# Design review: an antibody Fv against a Lar family protein

The target is a restriction alleviation protein of the Lar family.

Target sequence: MTTRRILLKPNDKIRPCPKCGQNTEFTIHSAQVAEDLCEVWAECKCGHEPDSGDRFEDVFGGVDDGNVQVALSCWNDAFASA

Starting Fv, numbered sequentially along each chain: VH: QVQLVQSGAEVKKPGASVKVSCKASGYDFTNYYAHWVRQAPGQGLEWMGETYFGKDATTYNEKFKGKATMTRDTSTSTAYMELSSLRSEDTAVYYCTIEHELFIDKQYWGQGTLVTVSS VL: DIVMTQTPLSLSVTPGQPASISCRSSQSLVNDNGDQLLEWYLQKPGQSPKLLIYKASDRFSGVPDRFSGSGSGTDFTLKISRVEAEDVGVYYCFQILEDPLTFGQGTKLEIK

Predicted complex (target, then binder):
């Protein structure tokens, strides 16, 4: 399990958390979930996070800048209709 | 590591122009803004305007419209500010700073460029 | 233009003692999402400014926890719980709500 705290400017690009409404503070997680497979996802500072099926899947995982951007994109997709 | 290097100090006569450069090393800055900040000797900071690296989008503080022209060159990751019709009141240190449009912790400052305008 | 007014303009502090700097804006700095669009910068002698606090209260990366920001609307405060020699410099508040972006006048902090 690898994590990275991400702080964003006030913005209209990241969907607000459906539980608490904030969109500027996240923890990005990378966890190995199978041999040769990691999940990478954004957790709101309130603890809300997308379900396993709504997370980025990557062979190597990690929380580099590229994976952070994809995890936030997956966050947006997971909560598009909320 | 990101570094911003500004062009060297300039001494100019009234009426001349000066072009200050601010080169960012190493990265793709298309999602970044460049800001210019003025500091006259012994004075505070004053925001002059911003240019978006990703496309030709520049916003000026109205006070500096007609005095400053801000441009950028995406191929060299360099921001420019040209000051025209220099007067002694334009004597200042001019800082560039770049920042990512979204990520707060991606903000970087140049070392400053002293422009001295004297007769 | 939004006018930013800092008090005091100069502050002399014994090392280890607290310091407090006030910033008032001529209009509310709260955006439609409830964010406080106020930043604090420190310019140490001979250096470029560096961001300390954004969104009124959030510390920038690498900033010691003895620095804290508070306030809302038009009244903001930067506090240093225990001033150290390295904290010497000029502190600026900065509003990013609307163009032109504007700084306060600065507060010079010195060690007494």
């Amino acid at each position: 399990m690898t994590t990275r705290r991400i702080l964003l400017k006030p913005n209209d690009k990241i969907r607000p958390c459906p539980k608490c409404g904030q969109n500027t503070e996240f923890t990005i997680h990378s966890a190995q979930v199978a041999e040769d497979l990691c999940e990478v996802w954004a957790e709101c500072k309130c603890g809300h996070e997308p379900d396993s099926g709504d997370r980025f899947e990557d062979v190597f995982g990690g929380v580099d800048d590229g994976n952070v951007q994809v995890a936030l994109s997956c966050w947006n997709d997971a909560f598009a209709s909320a | 590591q990101v570094q911003l290097v500004q062009s060297g100090a300039e001494v100019k006569k009234p009426g001349a122009s000066v072009k200050v450069s601010c080169k960012a090393s190493g990265y793709d800055f298309t999602n970044y803004y460049a800001h210019w900040v003025r500091q006259a000797p012994g004075q505070g900071l004053e925001w002059m305007g911003e240019t978006y690296f990703g496309k030709d989008a520049t916003t000026y503080n109205e006070k500096f419209k007609g005095k400053a022209t801000m441009t950028r060159d995406t191929s060299t990751s360099t921001a420019y500010m040209e000051l025209s019709s220099l007067r002694s009141e334009d004597t200042a240190v001019y800082y560039c700073t770049i920042e990512h449009e979204l990520f707060i912790d991606k903000q970087y400052w140049g070392q400053g460029t002293l422009v001295t305008v004297s007769s | 233009d939004i006018v930013m007014t800092q008090t005091p303009l100069s502050l002399s502090v014994t090392p280890g003692q607290p310091a407090s700097i006030s910033c008032r804006s001529s209009q509310s700095l709260v955006n439609d999402n409830g964010d406080q669009l106020l930043e604090w910068y420190l310019q140490k002698p001979g250096q470029s400014p560096k961001l300390l606090i954004y969104k009124a209260s959030d510390r920038f990366s690498g900033v010691p926890d003895r620095f804290s920001g508070s306030g809302s609307g038009t009244d903001f405060t930067l506090k240093i719980s225990r001033v150290e020699a390295e904290d010497v410099g000029v502190y600026y508040c900065f509003q990013i709500l609307e163009d032109p972006l504007t700084f306060g006048q600065g507060t010079k902090l010195e060690i007494k």

All structures and binding outcomes here are computational predictions, not measurements.

## Step 1: arginine in place of light Tyr54, serine in place of light Asp58

Provided both swaps are present, the binder's hold is predicted to loosen relative to the starting design, which remains the current lead. Framework Tyr54 rests against target Leu7, whereas arginine lies against target Lys9, bringing two positive charges together. In CDR-L2, serine removes an acid near target Glu25 but only grazes Leu7. Heavy Leu102 also loses target Leu8. The new repulsion and lost packing may outweigh any relief near Glu25.

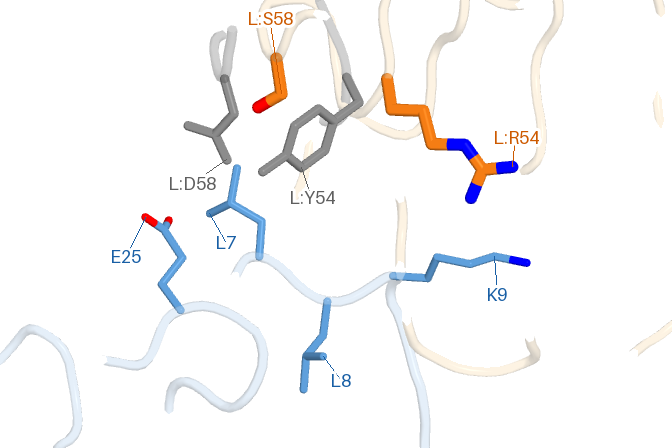
Light Arg54 and Ser58 near target Leu7, Lys9 and Glu25, with old side chains gray, new ones orange and target residues blue. Only one of the repeated predictions is pictured each time, with dashes for its possible hydrogen bonds; only those that persist from model to model count as bonds in the text.

## Step 2: serine in place of heavy Leu102, proline in place of light Arg59

With this pair on the binder, predicted affinity falls far below the current lead's. Leu102, in CDR-H3, nestles against target Leu8, Asn11 and Ile14 and shares a backbone hydrogen bond with Lys9. Arg59, in CDR-L2, has no consistent partner. The variant cannot be placed reliably, so lost nonpolar bulk and a backbone constrained by proline are only possible causes.

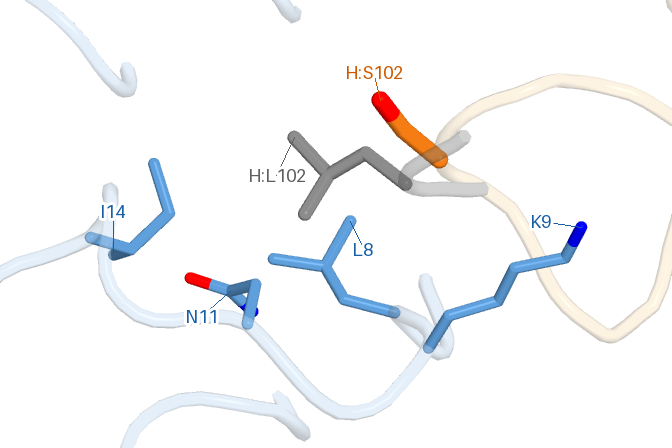
Serine in place of heavy Leu102, with target Leu8, Lys9, Asn11 and Ile14.

## Step 3: aspartate in place of heavy Leu102, serine in place of light Asn33, phenylalanine in place of light Leu37

These swaps leave the modelled hold much looser than the current lead's. Asp102 keeps the backbone bond to target Lys9 and forms a salt bridge with Lys13, but gives up leucine's packing. The binder shifts, and heavy Phe103 loses target Gln69 and Leu72. In CDR-L1, Ser33 skims target Asn11 and Asp12, while Phe37 meets Pro10 as leucine does. The added charge pair seems a poor trade for the nonpolar fit.

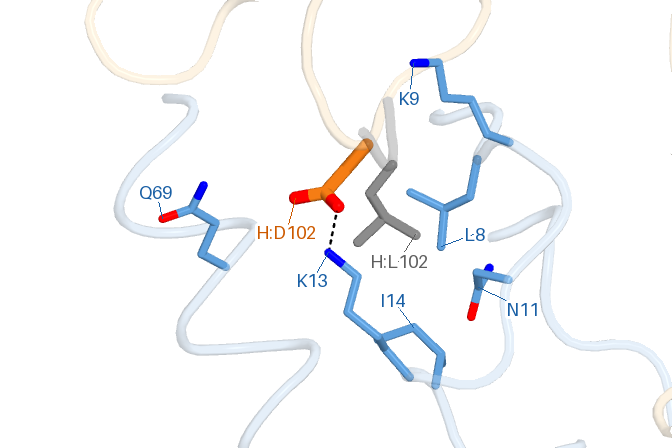
Aspartate in place of heavy Leu102, with target Leu8, Lys9, Lys13 and Ile14.

## Step 4: leucine in place of light Asn33

The computed call on Leu33 is no real difference, and the current lead stands. Asparagine has no stable target contact here, and leucine only brushes target Asn11 and Asn23, probably too lightly to matter.

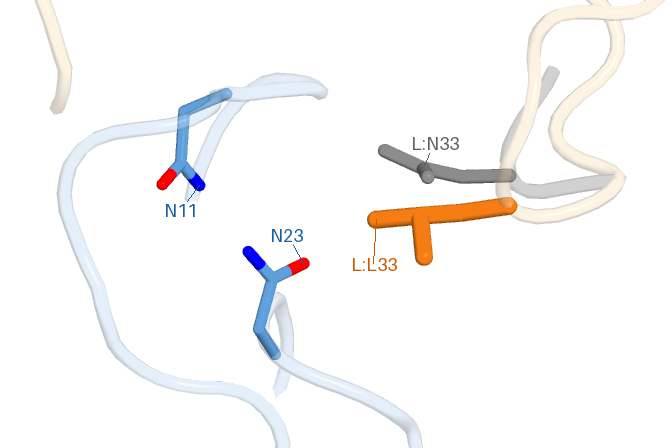
Leucine in place of light Asn33, with target Asn11 and Asn23.

## Step 5: arginine in place of heavy Lys106, leucine in place of light Asp35, isoleucine in place of light Arg59

With this trio, predicted binding goes down. Arg106 in CDR-H3 keeps lysine's salt bridge to target Asp65 and adds packing there, but remains near the like charge of target Arg4. Leu35 in CDR-L1 touches target Pro10 as aspartate does, and Ile59 finds no partner. Heavy Glu101 even gains a salt bridge to target Lys13, so the contacts do not explain the decline.

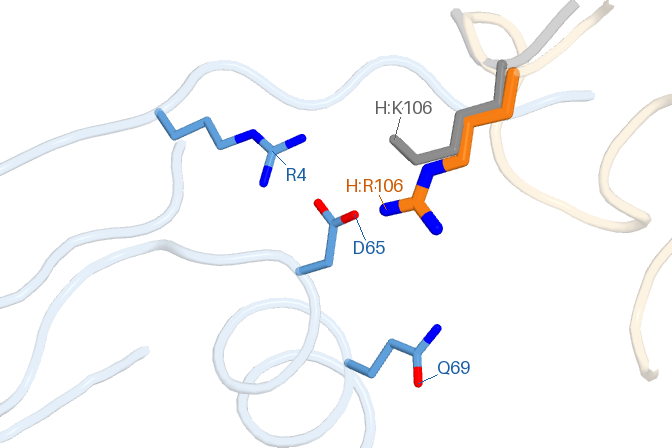
Arginine in place of heavy Lys106, with target Arg4, Asp65 and Gln69.

## Step 6: proline in place of heavy Glu99, methionine in place of light Leu37

Given these swaps, the variant is expected to fall far short of the current lead. Glu99, in CDR-H3, forms a salt bridge with target Lys9, and Leu37 leans on target Pro10. No dependable arrangement emerges for the variant. Proline removes the charge and may distort the loop, though methionine's share cannot be separated.

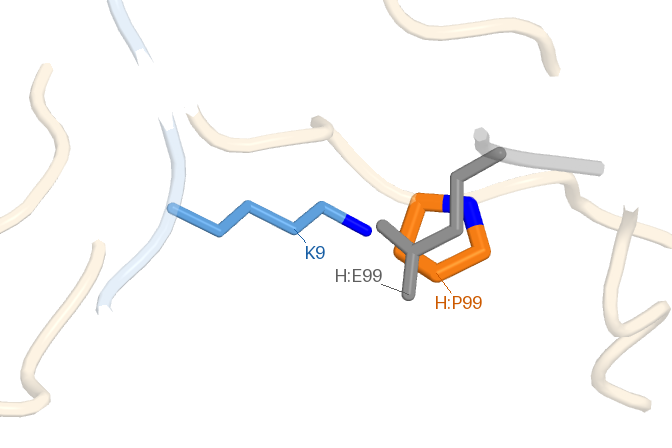
Proline in place of heavy Glu99 beside target Lys9, with the variant laid onto the earlier design's pose.

## Step 7: tryptophan in place of heavy His100, tyrosine in place of heavy Ile104, leucine in place of light Asp58

The three swaps leave the predicted hold far looser. In the current lead's CDR-H3, His100 makes a backbone hydrogen bond to target Lys9, while Ile104 pairs its backbone with target Leu7 and lies against Leu7 and Lys9. Light Asp58 sits near target Glu25. The variant's placement is uncertain; two large rings may crowd this closely fitted stretch.

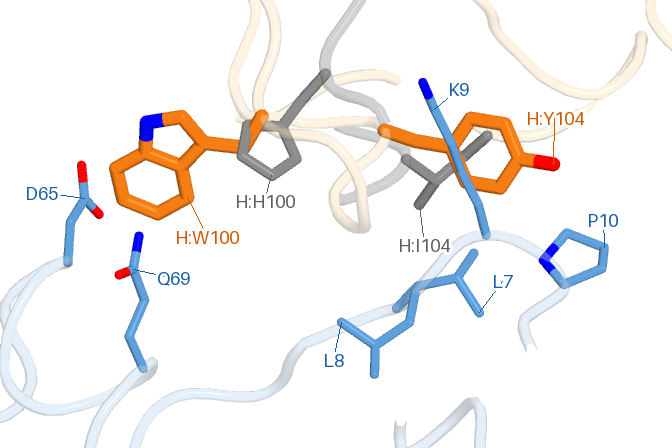
Heavy Trp100 and Tyr104, with target Leu7, Lys9, Pro10 and Asp65.

## Step 8: serine in place of heavy Phe103

The computed call on Ser103 is much worse. From CDR-H3, the phenyl ring spans target Ile6 and Leu8 and the helix residues Val68, Gln69 and Leu72. With serine, no trustworthy complex is modelled. This lone swap isolates Phe103 as important, presumably because a small polar group cannot cover that largely hydrophobic patch.

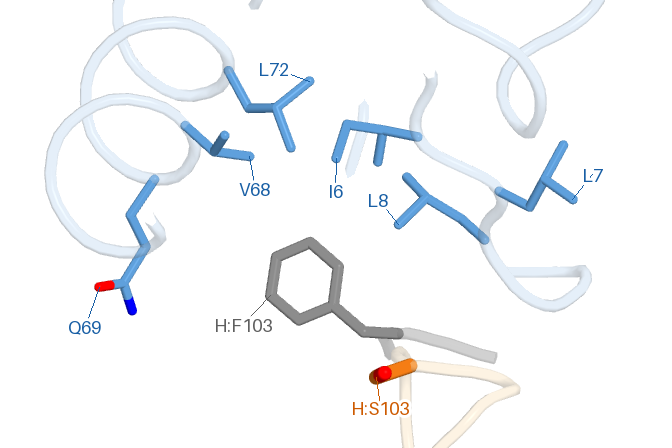
Serine in place of heavy Phe103, with target Ile6, Leu8, Val68, Gln69 and Leu72.

## Step 9: glutamate in place of heavy Thr58, tyrosine in place of heavy Leu102, valine in place of heavy Ile104

Provided all three are present, the hold is predicted to loosen. Position 58, in CDR-H2, engages nothing consistently either way. Tyr102 keeps leucine's partners and adds target Lys13. Val104 still meets target Lys9 but lacks the packing and backbone bond to Leu7. The larger ring may disturb the neighbouring backbone pairing, though this step isolates no swap.

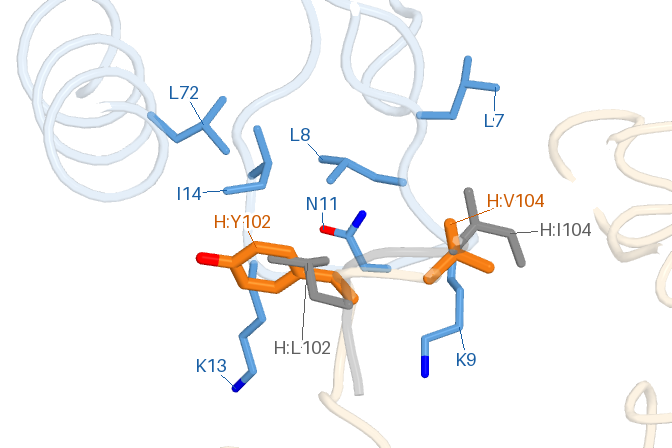
Heavy Tyr102 and Val104, with target Leu7, Lys9, Lys13 and Ile14.

## Step 10: leucine in place of light Arg59

With Leu59 on the binder, predicted affinity roughly matches the current lead's, and the swap is not kept. Arginine has no lasting contact and leucine scarcely reaches target Leu7, suggesting a peripheral position.

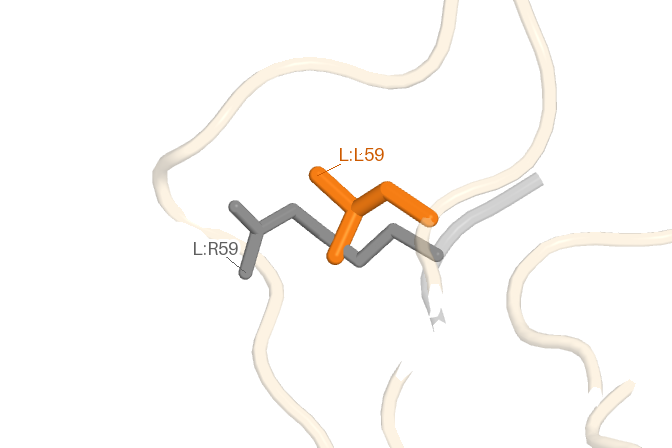
Leucine in place of light Arg59, with no target residue close enough to draw.

## Step 11: threonine in place of heavy Glu101, tyrosine in place of heavy Leu102, alanine in place of heavy Ile104

These CDR-H3 swaps leave the modelled hold looser. Thr101 settles against target Lys13, which glutamate only grazes, and Tyr102 adds target Lys13 and Leu72. However, Ala104 loses the backbone bond to target Leu7 and most of its packing, and heavy Phe103 loses target Ile6. The gains apparently cannot replace a close fit along the target strand.

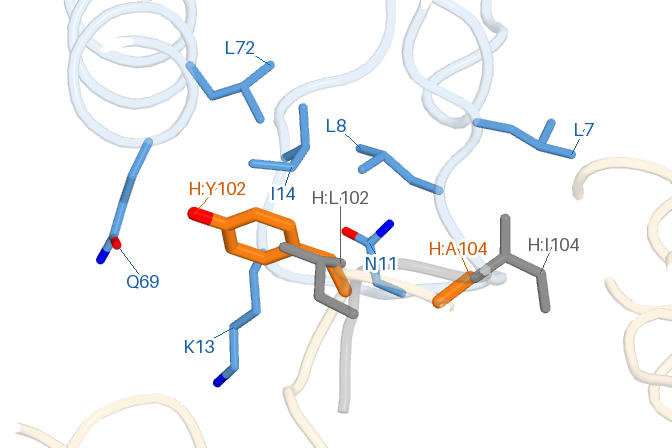
Heavy Tyr102 and Ala104, with target Leu7, Leu8, Lys13 and Leu72.

## Step 12: aspartate in place of heavy Glu101, leucine in place of heavy Ile104, lysine in place of light Tyr54

Given this set, the variant is expected to bind less well than the current lead. Asp101 gains a salt bridge to target Lys13, and Leu104 keeps isoleucine's contacts while adding target Leu8. Lys54, however, hardly reaches target Leu7. As in step 1, trading this tyrosine for a positive charge is a plausible but unisolated cause.

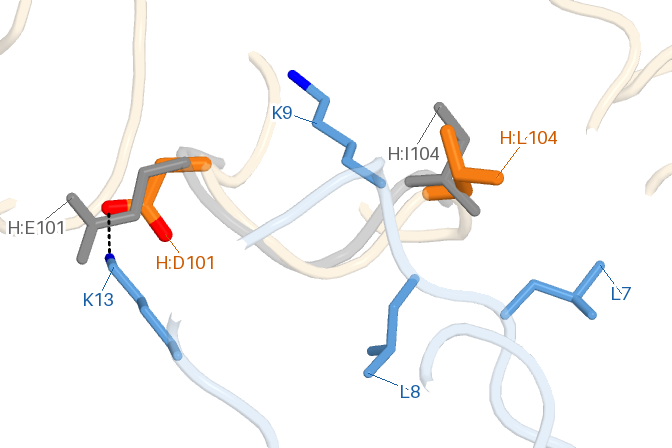
Heavy Asp101 and Leu104, with target Leu7, Leu8, Lys9 and Lys13.

## Step 13: valine in place of heavy Ile104

Provided Val104 is present, the hold is predicted to tighten, and this variant becomes the current lead. Valine preserves the backbone bond to target Leu7 and the packing against Leu7 and Lys9, and adds Leu8. One carbon smaller but still beta-branched, it may seat the loop more snugly on the strand. The loss in step 9 therefore probably arises from the accompanying swaps or their combination with valine.

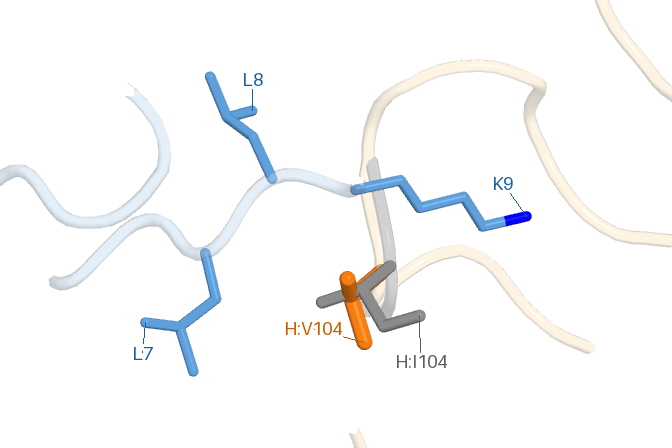
Valine in place of heavy Ile104, with target Leu7, Leu8 and Lys9.

## Step 14: tyrosine in place of light Leu37, glutamine in place of light Glu98

With these two on the binder, predicted affinity drops far below the current lead's. Tyr37 rests on target Pro10, which leucine now only skims. Position 98, in CDR-L3, has no regular contact before or after. Heavy Leu102 loses target Leu8 and, along with heavy Glu101, picks up target Lys13. That hints at an altered CDR-H3 fit but hardly explains so large a drop.

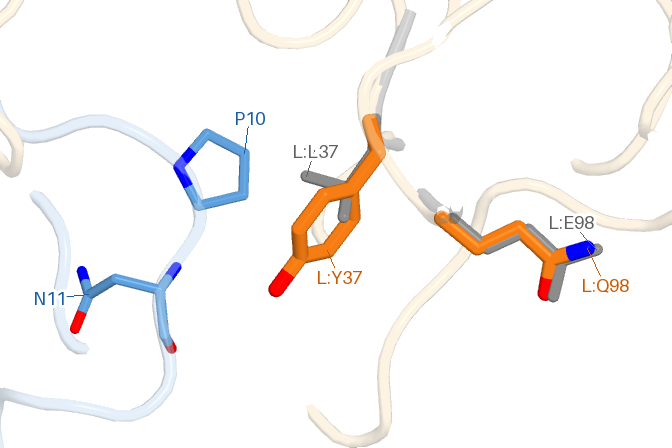
Light Tyr37 and Gln98 with target Pro10 and Asn11, the old binder laid onto the new pose.

## Step 15: threonine in place of heavy Leu102, serine in place of light Lys55

This pair leaves the predicted hold much looser than the current lead's. Leu102 covers target Leu8, Asn11 and Ile14, and Lys55 in CDR-L2 donates a hydrogen bond to target Thr24. Both replacements may be too short for those roles, but there is no reliable structure to confirm it.

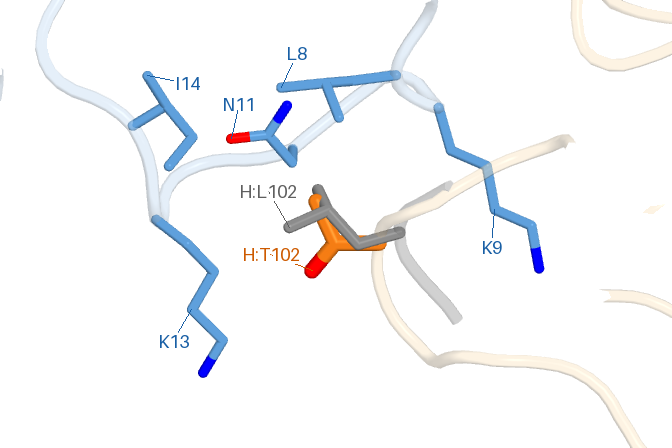
Threonine in place of heavy Leu102, with target Leu8, Asn11 and Ile14.

## Step 16: aspartate in place of heavy Glu99, proline in place of light Gln36, tyrosine in place of light Leu37

The computed call is better, and all three swaps join heavy Val104 in the current lead. Asp99 keeps the salt bridge to target Lys9 with a shorter arm. In CDR-L1, Pro36 lightly touches target Pro10 where glutamine has no partner, and Tyr37 turns a glancing contact with Pro10 into packing. Light Lys55 gains packing against target Thr24. Aromatic rings suit proline's surface, but Tyr37 also appears in step 14, so any benefit seems to depend on context.

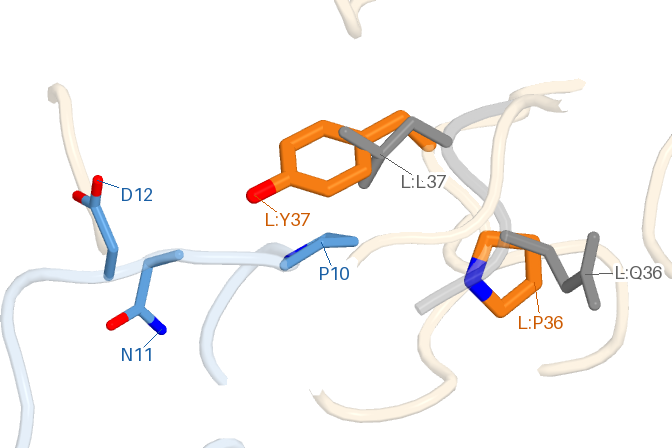
Light Pro36 and Tyr37 with target Pro10, Asn11 and Asp12, the old binder laid onto the new pose.

## Step 17: glycine in place of heavy Glu101, leucine in place of light Asn33

With this pair, predicted binding goes up, and both swaps are kept. Asn33 by now hydrogen-bonds to target Asn23; leucine instead lies against target Pro16 and Asn23. Gly101, like glutamate, has only marginal contact. Heavy Tyr27 gains target Asp65 and light Glu39 forms a salt bridge with target Lys9, while heavy His100 loses its backbone bond to that lysine. Since Leu33 alone is neutral in step 4, the gain may reflect glycine's flexibility or the remodelled CDR-L1.

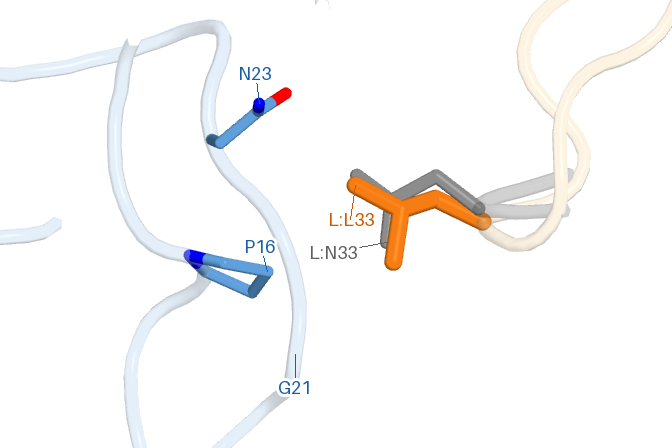
Leucine in place of light Asn33, with target Pro16, Gly21 and Asn23.

## The resulting design

The best design comes from step 17 and is predicted to bind far better than the start. It carries heavy Asp99, Gly101 and Val104 with light Leu33, Pro36 and Tyr37.

Final sequence: VH: QVQLVQSGAEVKKPGASVKVSCKASGYDFTNYYAHWVRQAPGQGLEWMGETYFGKDATTYNEKFKGKATMTRDTSTSTAYMELSSLRSEDTAVYYCTIDHGLFVDKQYWGQGTLVTVSS VL: DIVMTQTPLSLSVTPGQPASISCRSSQSLVNDLGDPYLEWYLQKPGQSPKLLIYKASDRFSGVPDRFSGSGSGTDFTLKISRVEAEDVGVYYCFQILEDPLTFGQGTKLEIK

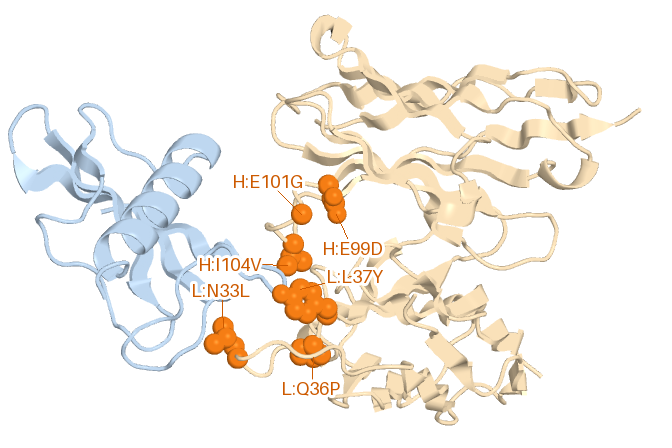
The whole final complex, target pale blue and binder pale orange, with side chains that differ from the start as orange spheres.

## What this target wants

The predictions favor a hydrophobic CDR-H3 whose backbone pairs with target Leu7 and Lys9. That means leucine at heavy 102 against target Leu8 and Ile14, phenylalanine at heavy 103 between strand and helix, and compact valine at heavy 104. Single swaps support the last two most directly.

Around this core, they favor acids at heavy 99 and light 39 for target Lys9, heavy Lys106 for target Asp65, and light Lys55 for target Thr24 and Glu25. Light Tyr37 and Leu33 cover target Pro10 and Pro16, though both accompany gains only in combination.

The predictions argue against serine at heavy 103 and, from combined swaps, against small polar residues or tyrosine at heavy 102, alanine or tyrosine at heavy 104, proline at heavy 99 and a positive charge at light 54. Extra contact with target Lys13 looks unrewarding: every variant that gains it is predicted to bind worse.